Substitutions in a minibinder against a dinitrogenase cofactor biosynthesis domain

The target was a dinitrogenase iron-molybdenum cofactor biosynthesis domain-containing protein from Actinomycetaceae.

Target sequence: MRGMIRQNDIHVAVNVRGDHVGGGLGKAHTMAVATVADGAILSWEEIHVGWDLLHGQGPEGTHHGRIVRFMREHAISVVVTGHLGLPMRNTLGKLGVRVVTSDGIAKTVALEACNVSA

Starting binder: SSAAEAAMDALLARAPISIFKDFLIDRAENGEGEDDDDDDDDNEKFWRKMYKLFKKYLRRNGLGHFLDQ

Computed backbone of the complex, before any changes:
């Protein structure tokens, strides 16, 4: 390794509906994973997580765990969604994942979310 | 302002946060215990359940020493 950290990448998960931020995090159909650095989106991958179809189904409503597993798998430090329940917001907060709520344009909000980390 | 959440926070001050994360993922993978309804915005009920289940998880996994005050 050249001993240089190439960039301070921020991994952002965005609940998306078309080009906009979607509604409830626990009912997301598609989550985008963005790598953001230096005011730019370096990559944008949309993953059909289907949480809207899994919500209230499966073996115990283990939905918080599904969401946390996704965040771990993609090294997410920031999540963007239209809204979420207080239990999930507090869970993510305890895990060090910052939550941003918006109904704006998904890529615009993803970039803005990385600029307010103070 | 949940009394159960405060009790959980006190426990998480003693137990490594990585263990709590593993616990949450274990629930997703194993599907044991009571259903967590993520449409329910009742924060006290949620954390009361999580506190009970996390204590059980710690004991079951030989980590019960984190429960001593």

Every structure and binding outcome here came from computation rather than experiment.

1. The variant with leucine in place of binder Glu29 showed poorer predicted binding than the starting design, which remained the working design. Both side chains only grazed target Arg69 from helix 2. Glutamate can attract arginine without close contact, so the lost charge may have mattered.

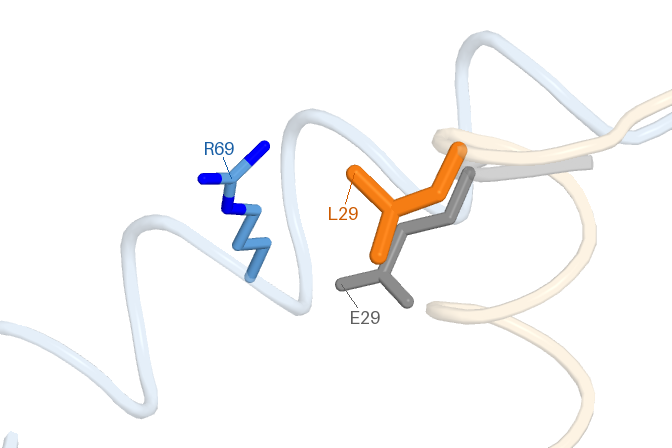
Leucine in place of Glu29 beside target Arg69, with the old side chain gray, the new one orange and the target blue. These views use one predicted model apiece and draw its polar contacts as dashes; the description keeps to bonds found in a majority of the models.

2. Once histidine stood in place of Glu34 and leucine in place of Asp41, the binder was predicted to grip more loosely than the working design. Loop position 34 stayed at the fringe of target Glu60. Binder Asp41 had hydrogen-bonded to the backbone of target Leu86, which a leucine side chain cannot do, and binder Asp36 also lost its hydrogen bond to target His64. Neither substitution could be blamed alone.

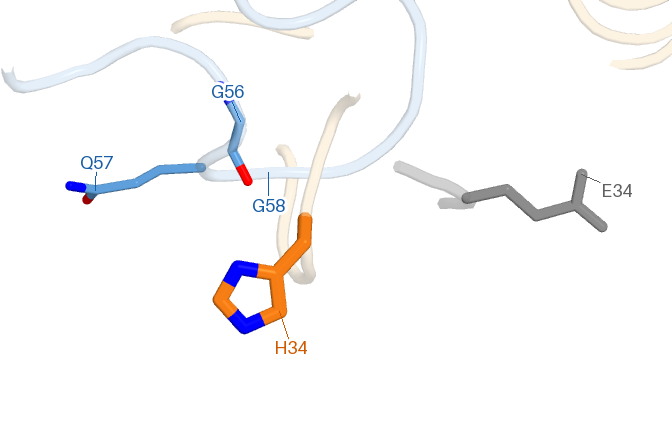
Histidine in place of Glu34, with the old binder laid onto the new pose and target Gly56, Gln57 and Gly58 drawn.

3. The bottom line on glutamine in place of binder Asp22 with tyrosine in place of Ala28 was poorer predicted binding. Both helix 2 positions gained contacts: Gln22 hydrogen-bonded to target Arg72, while Tyr28 reached beyond target Gly65 to Thr62, Arg66 and Arg69, hydrogen-bonding to the last. These gains did not explain the result, though removing an acid near arginine or fitting in a bulky ring may have carried a cost.

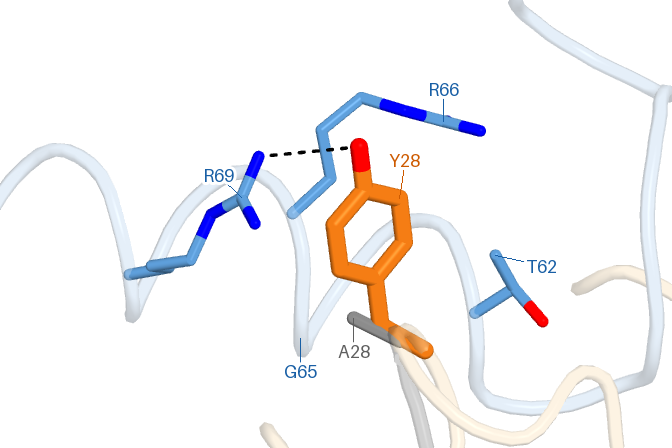
Tyrosine in place of Ala28, with target Thr62, Gly65, Arg66 and Arg69.

4. With alanine in place of binder Glu5 and glutamate in place of Asp40, computed affinity went down sharply. On helix 1, Glu5 had hydrogen-bonded to target Asn90 and formed a salt bridge with target Lys94, whereas Asp40 in the binder's loop had only brushed target Pro87. The variant could not be placed reliably on the target. Losing the Glu5 carboxylate was a plausible cause, but was not tested alone.

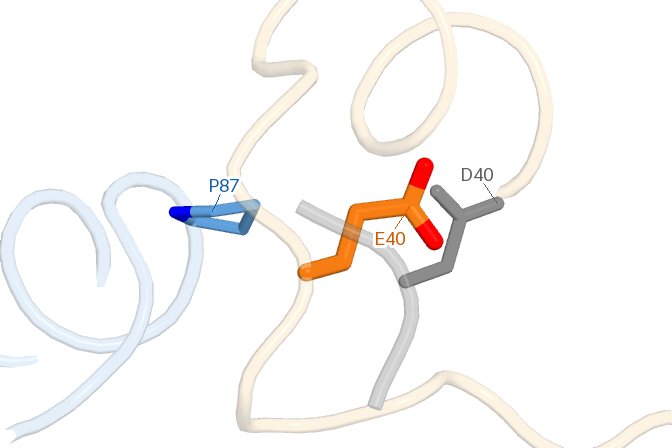
Glutamate in place of Asp40, with target Pro87.

5. In a word, the prediction for asparagine in place of binder Phe46 was worse, and by a wide margin. From helix 3, the phenyl ring had rested against target His64 and Pro87, and without it no dependable bound arrangement emerged. A small polar amide was probably a poor match for those ring-shaped side chains.

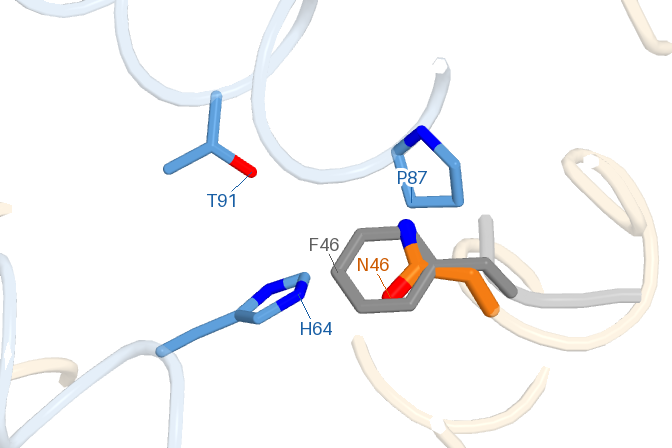
Asparagine in place of Phe46, with target His64, Pro87 and Thr91.

6. Valine in place of binder Gly31 hurt predicted binding. This loop position made only glancing contact around target Pro59 and Thr62 in either form, but the hydrogen bond from binder Asp36 to target His64 disappeared. A branched side chain may have restricted a loop shape that glycine allowed.

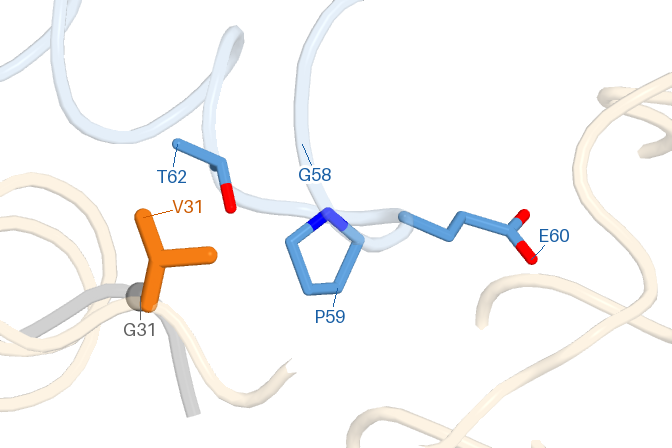
Valine in place of Gly31, with target Gly58, Pro59, Glu60 and Thr62.

7. The variant with tryptophan in place of binder Asp9 and glutamate in place of Asp36 showed far poorer predicted binding. Asp9 on helix 1 had formed a salt bridge with target Lys94, and Asp36 had hydrogen-bonded to target His64. The new complex was too uncertain to read contacts from. Either the lost charge or the longer acid in the loop could have been responsible.

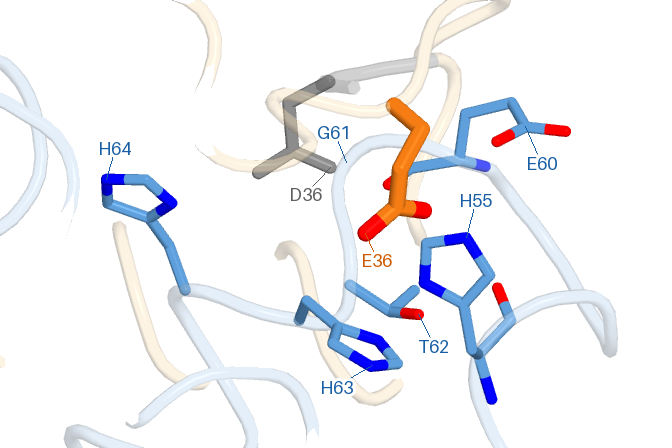
Glutamate in place of Asp36, with target His55 and Glu60 through His64.

8. Once alanine stood in place of Lys21 and serine in place of Asp40, the binder was predicted to grip more tightly, and this variant became the working design. Lys21 on helix 2 had lain against target Leu95, while alanine only skimmed target Val68, Arg72 and Leu95. Loop position 40 stayed peripheral. Elsewhere, binder Ile17 reached target Lys94, binder Met50 met target Gly61, and the backbone of binder Ser18 hydrogen-bonded to target Arg72. The bond from binder Asp36 to target His64 was lost, so it appeared dispensable. Removing a long cation near target Arg72 may have let the helix settle, though Ser40 could have shared the credit.

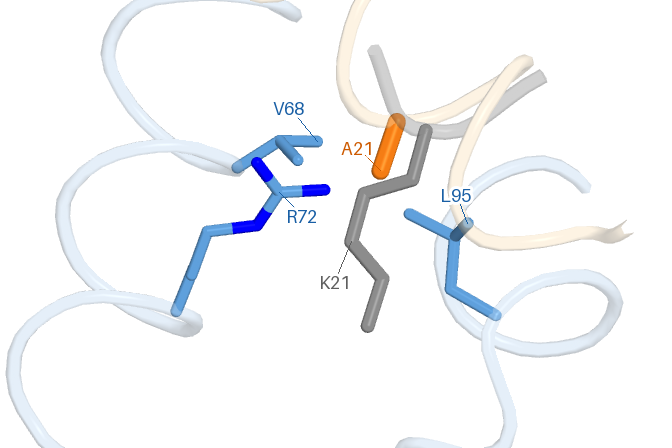
Alanine in place of Lys21, with target Val68, Arg72 and Leu95.

9. The bottom line on aspartate in place of binder Glu5 was poorer modelled binding. The shorter acid kept the salt bridge to target Lys94 but no longer lay against that residue or target Asn90. Binder Met8, Leu12 and Phe20 gained contact with the same lysine without making up the difference. Reach, as well as charge, seemed to matter here.

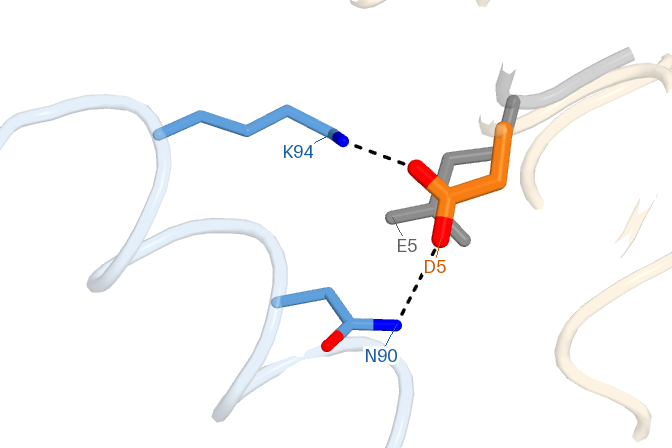
Aspartate in place of Glu5, with target Asn90 and Lys94.

10. With serine in place of binder Asp38 and tryptophan in place of Asn43, predicted affinity fell steeply. Asp38 had sat near the like charge of target Glu60, while Asn43 on helix 3 had touched target Leu86 and hydrogen-bonded to target Asn90. No trustworthy complex resulted. The large indole may not have fitted the space asparagine used, but its effect was not separated from that of serine.

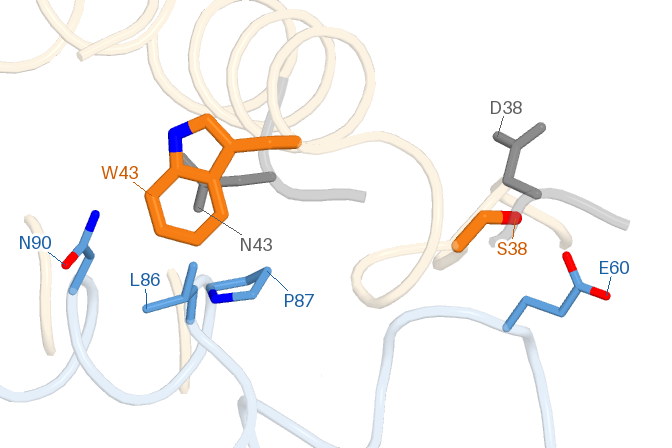
Tryptophan in place of Asn43 and serine in place of Asp38, with target Glu60, Leu86, Pro87 and Asn90.

11. Summed up in a word, valine in place of binder Glu32 was predicted to be better, and it joined Ala21 and Ser40 in the working design. Position 32 only brushed target Pro59 before and after. The gains came farther along the loop: binder Asp35 met target Gln57, binder Asp36 met target Pro59, and binder Asp38 hydrogen-bonded to the backbone of target Gly56. Removing a charge from this very acidic loop may have helped it lie along the target.

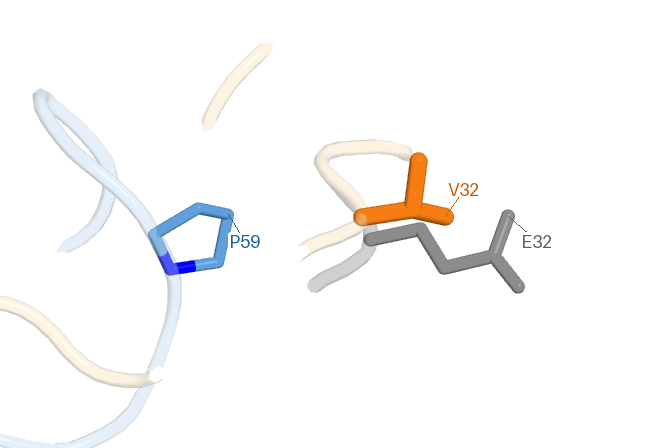
Valine in place of Glu32, with target Pro59.

12. Valine in place of binder Leu24, together with glutamate in place of Asp36, hurt predicted binding badly. On helix 2, Val24 traded leucine's light, scattered contacts for a firmer one with target Val68. Glu36 lost the main-chain hydrogen bond to target Gly58 and the close fit against target Pro59 and Glu60, and binder Asp35 let go of target Gly56 through Gly58. Both variants carrying Glu36 had fared very poorly, which cast suspicion on it without isolating it.

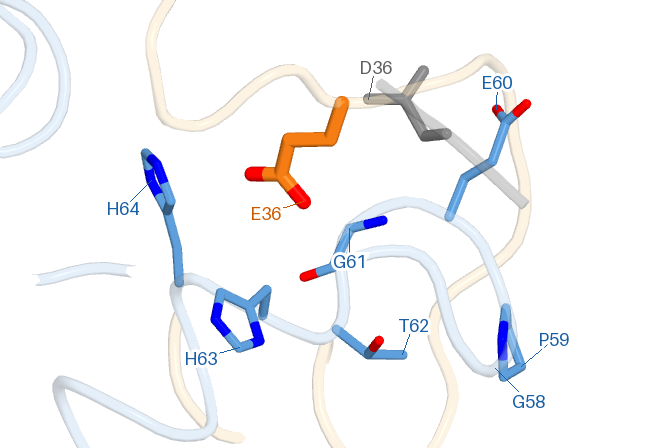
Glutamate in place of Asp36, with target Gly58 through His64.

13. The variant with arginine in place of both binder Asp36 and Lys49 showed essentially unchanged predicted binding and was not kept. Arg36 preserved the main-chain bond to target Gly58 and the contacts with target Pro59 and Glu60, while removing a like-charge pairing. On helix 3, Arg49 still touched target Glu60 but lacked lysine's salt bridge, and binder Asp38 changed partners. Gains and losses may have cancelled.

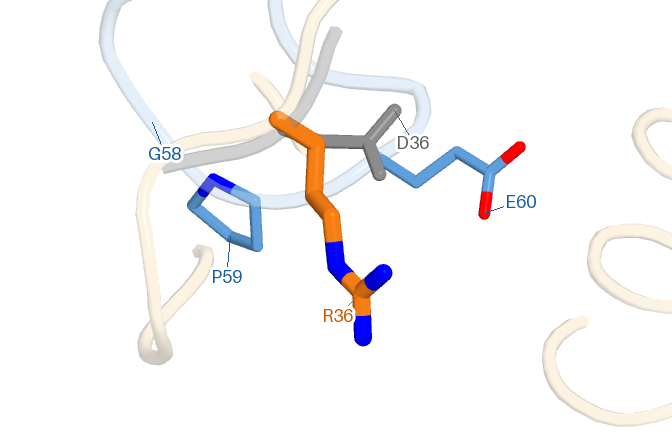
Arginine in place of Asp36, with target Gly58, Pro59 and Glu60.

14. Once lysine stood in place of Leu53, the binder was expected to grip far more loosely than the working design. Leu53 on helix 3 had rested against target Glu60. Despite its complementary charge, lysine found no lasting partner, and binder Asp35 lost its hold on target Gly56 through Gly58. The nonpolar leucine may have helped support this part of the interface.

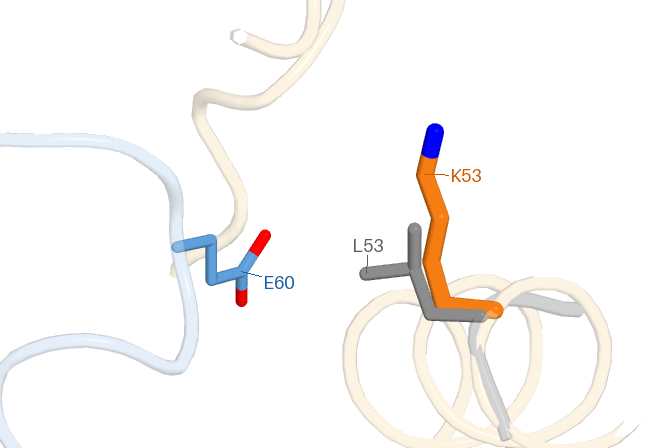
Lysine in place of Leu53, with target Glu60.

15. The bottom line on valine in place of binder Ile17 was that predicted binding was about the same, and isoleucine stayed. The smaller side chain on helix 2 kept contact with target Leu95 but no longer reached target Lys94, suggesting that the latter contact added little.

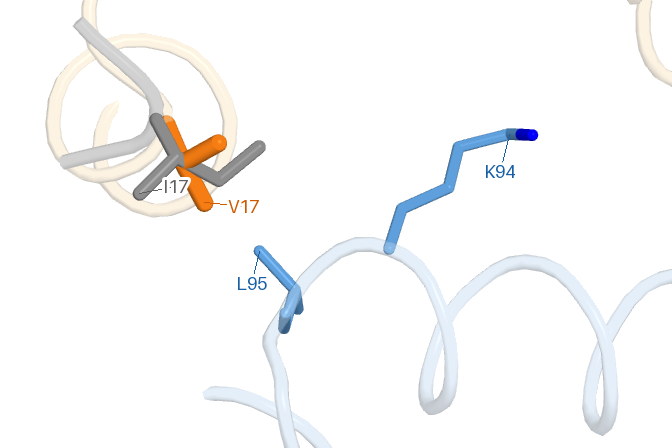
Valine in place of Ile17, with target Lys94 and Leu95.

16. With glutamine in place of binder Asp38, computed affinity went down. Aspartate had nestled against target His55 and His63 and hydrogen-bonded to the backbone of target Gly56. The longer, neutral glutamine made no persistent contact, and binder Asp35 and Asp36 also lost contacts along target Gly56 through Gly58. The short acid appeared to help pin the loop.

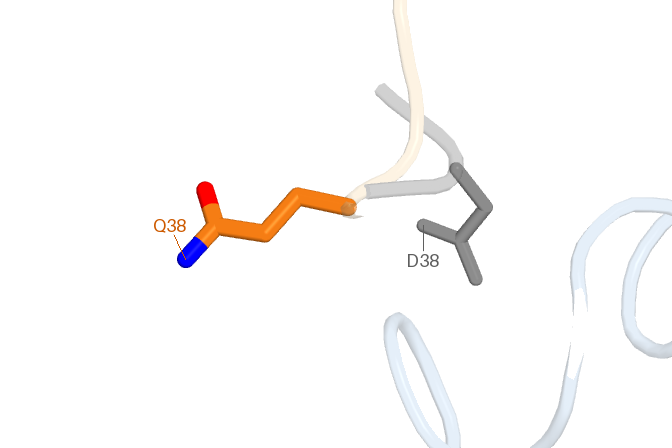
Glutamine in place of Asp38, with the old binder laid onto the new pose and no target residue near enough to draw.

17. In brief, valine in place of binder Ile25 with asparagine in place of Phe46 was predicted to be far worse. On helix 2, Val25 kept target Arg69 but lost Val68 and Arg72, while Asn46 kept target Pro87 but lost His64. Binder Asp35 again came away from the target. Asn46 had been very damaging alone and could have accounted for the result, leaving the cost of Val25 unknown.

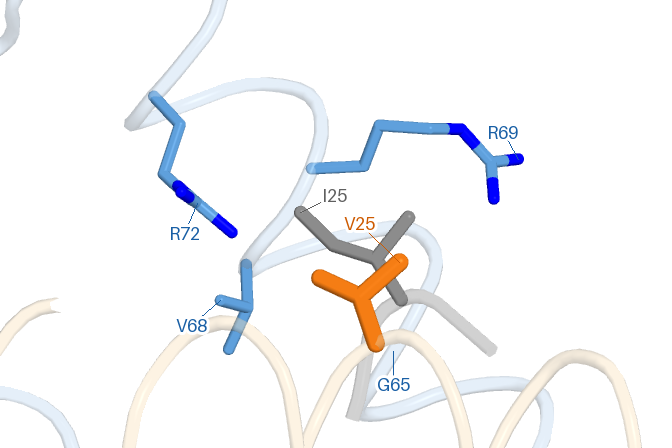
Valine in place of Ile25, with target Gly65, Val68, Arg69 and Arg72.

The best design overall was variant 11, carrying alanine in place of Lys21, valine in place of Glu32 and serine in place of Asp40. Its interface was modelled with confidence, and it was predicted to bind far better than the starting design.

Final binder: SSAAEAAMDALLARAPISIFADFLIDRAENGVGEDDDDDSDDNEKFWRKMYKLFKKYLRRNGLGHFLDQ

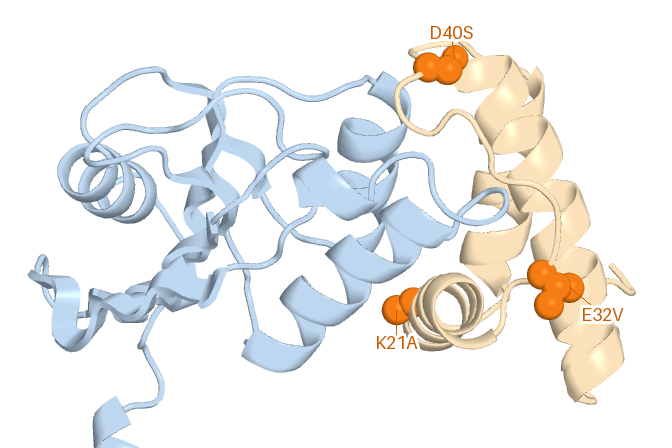
The whole final complex, with the target pale blue, the binder pale orange and the side chains that differ from the start as orange spheres.

The predictions favored a binder that met the target's helices with both nonpolar and acidic side chains. Single substitutions supported an aromatic Phe46 against target His64 and Pro87, a full-length Glu5 at target Asn90 and Lys94, and an acidic Glu29 near target Arg69. At binder position 17, either isoleucine or valine served against target Leu95. Binder Asp9, Phe20, Asp22, Ile25, Asn43 and Trp47 also lined this face, though none was tested alone.

Along the target loop from His55 to Gly61, the predictions favored a short acid at binder position 38, nonpolar leucine at 53 and flexible glycine at 31, with binder residues 35 and 36 lying close to the target backbone. Both improvements removed charged side chains and left in their place residues that made little contact, while new contacts formed elsewhere. The predictions disfavored polar replacements for binder Phe46 or Leu53, a shorter acid at position 5 and changes that peeled the loop away. Bulky aromatics at binder positions 9, 28 and 43 and glutamate at 36 also fared poorly, although each was tried only alongside another substitution.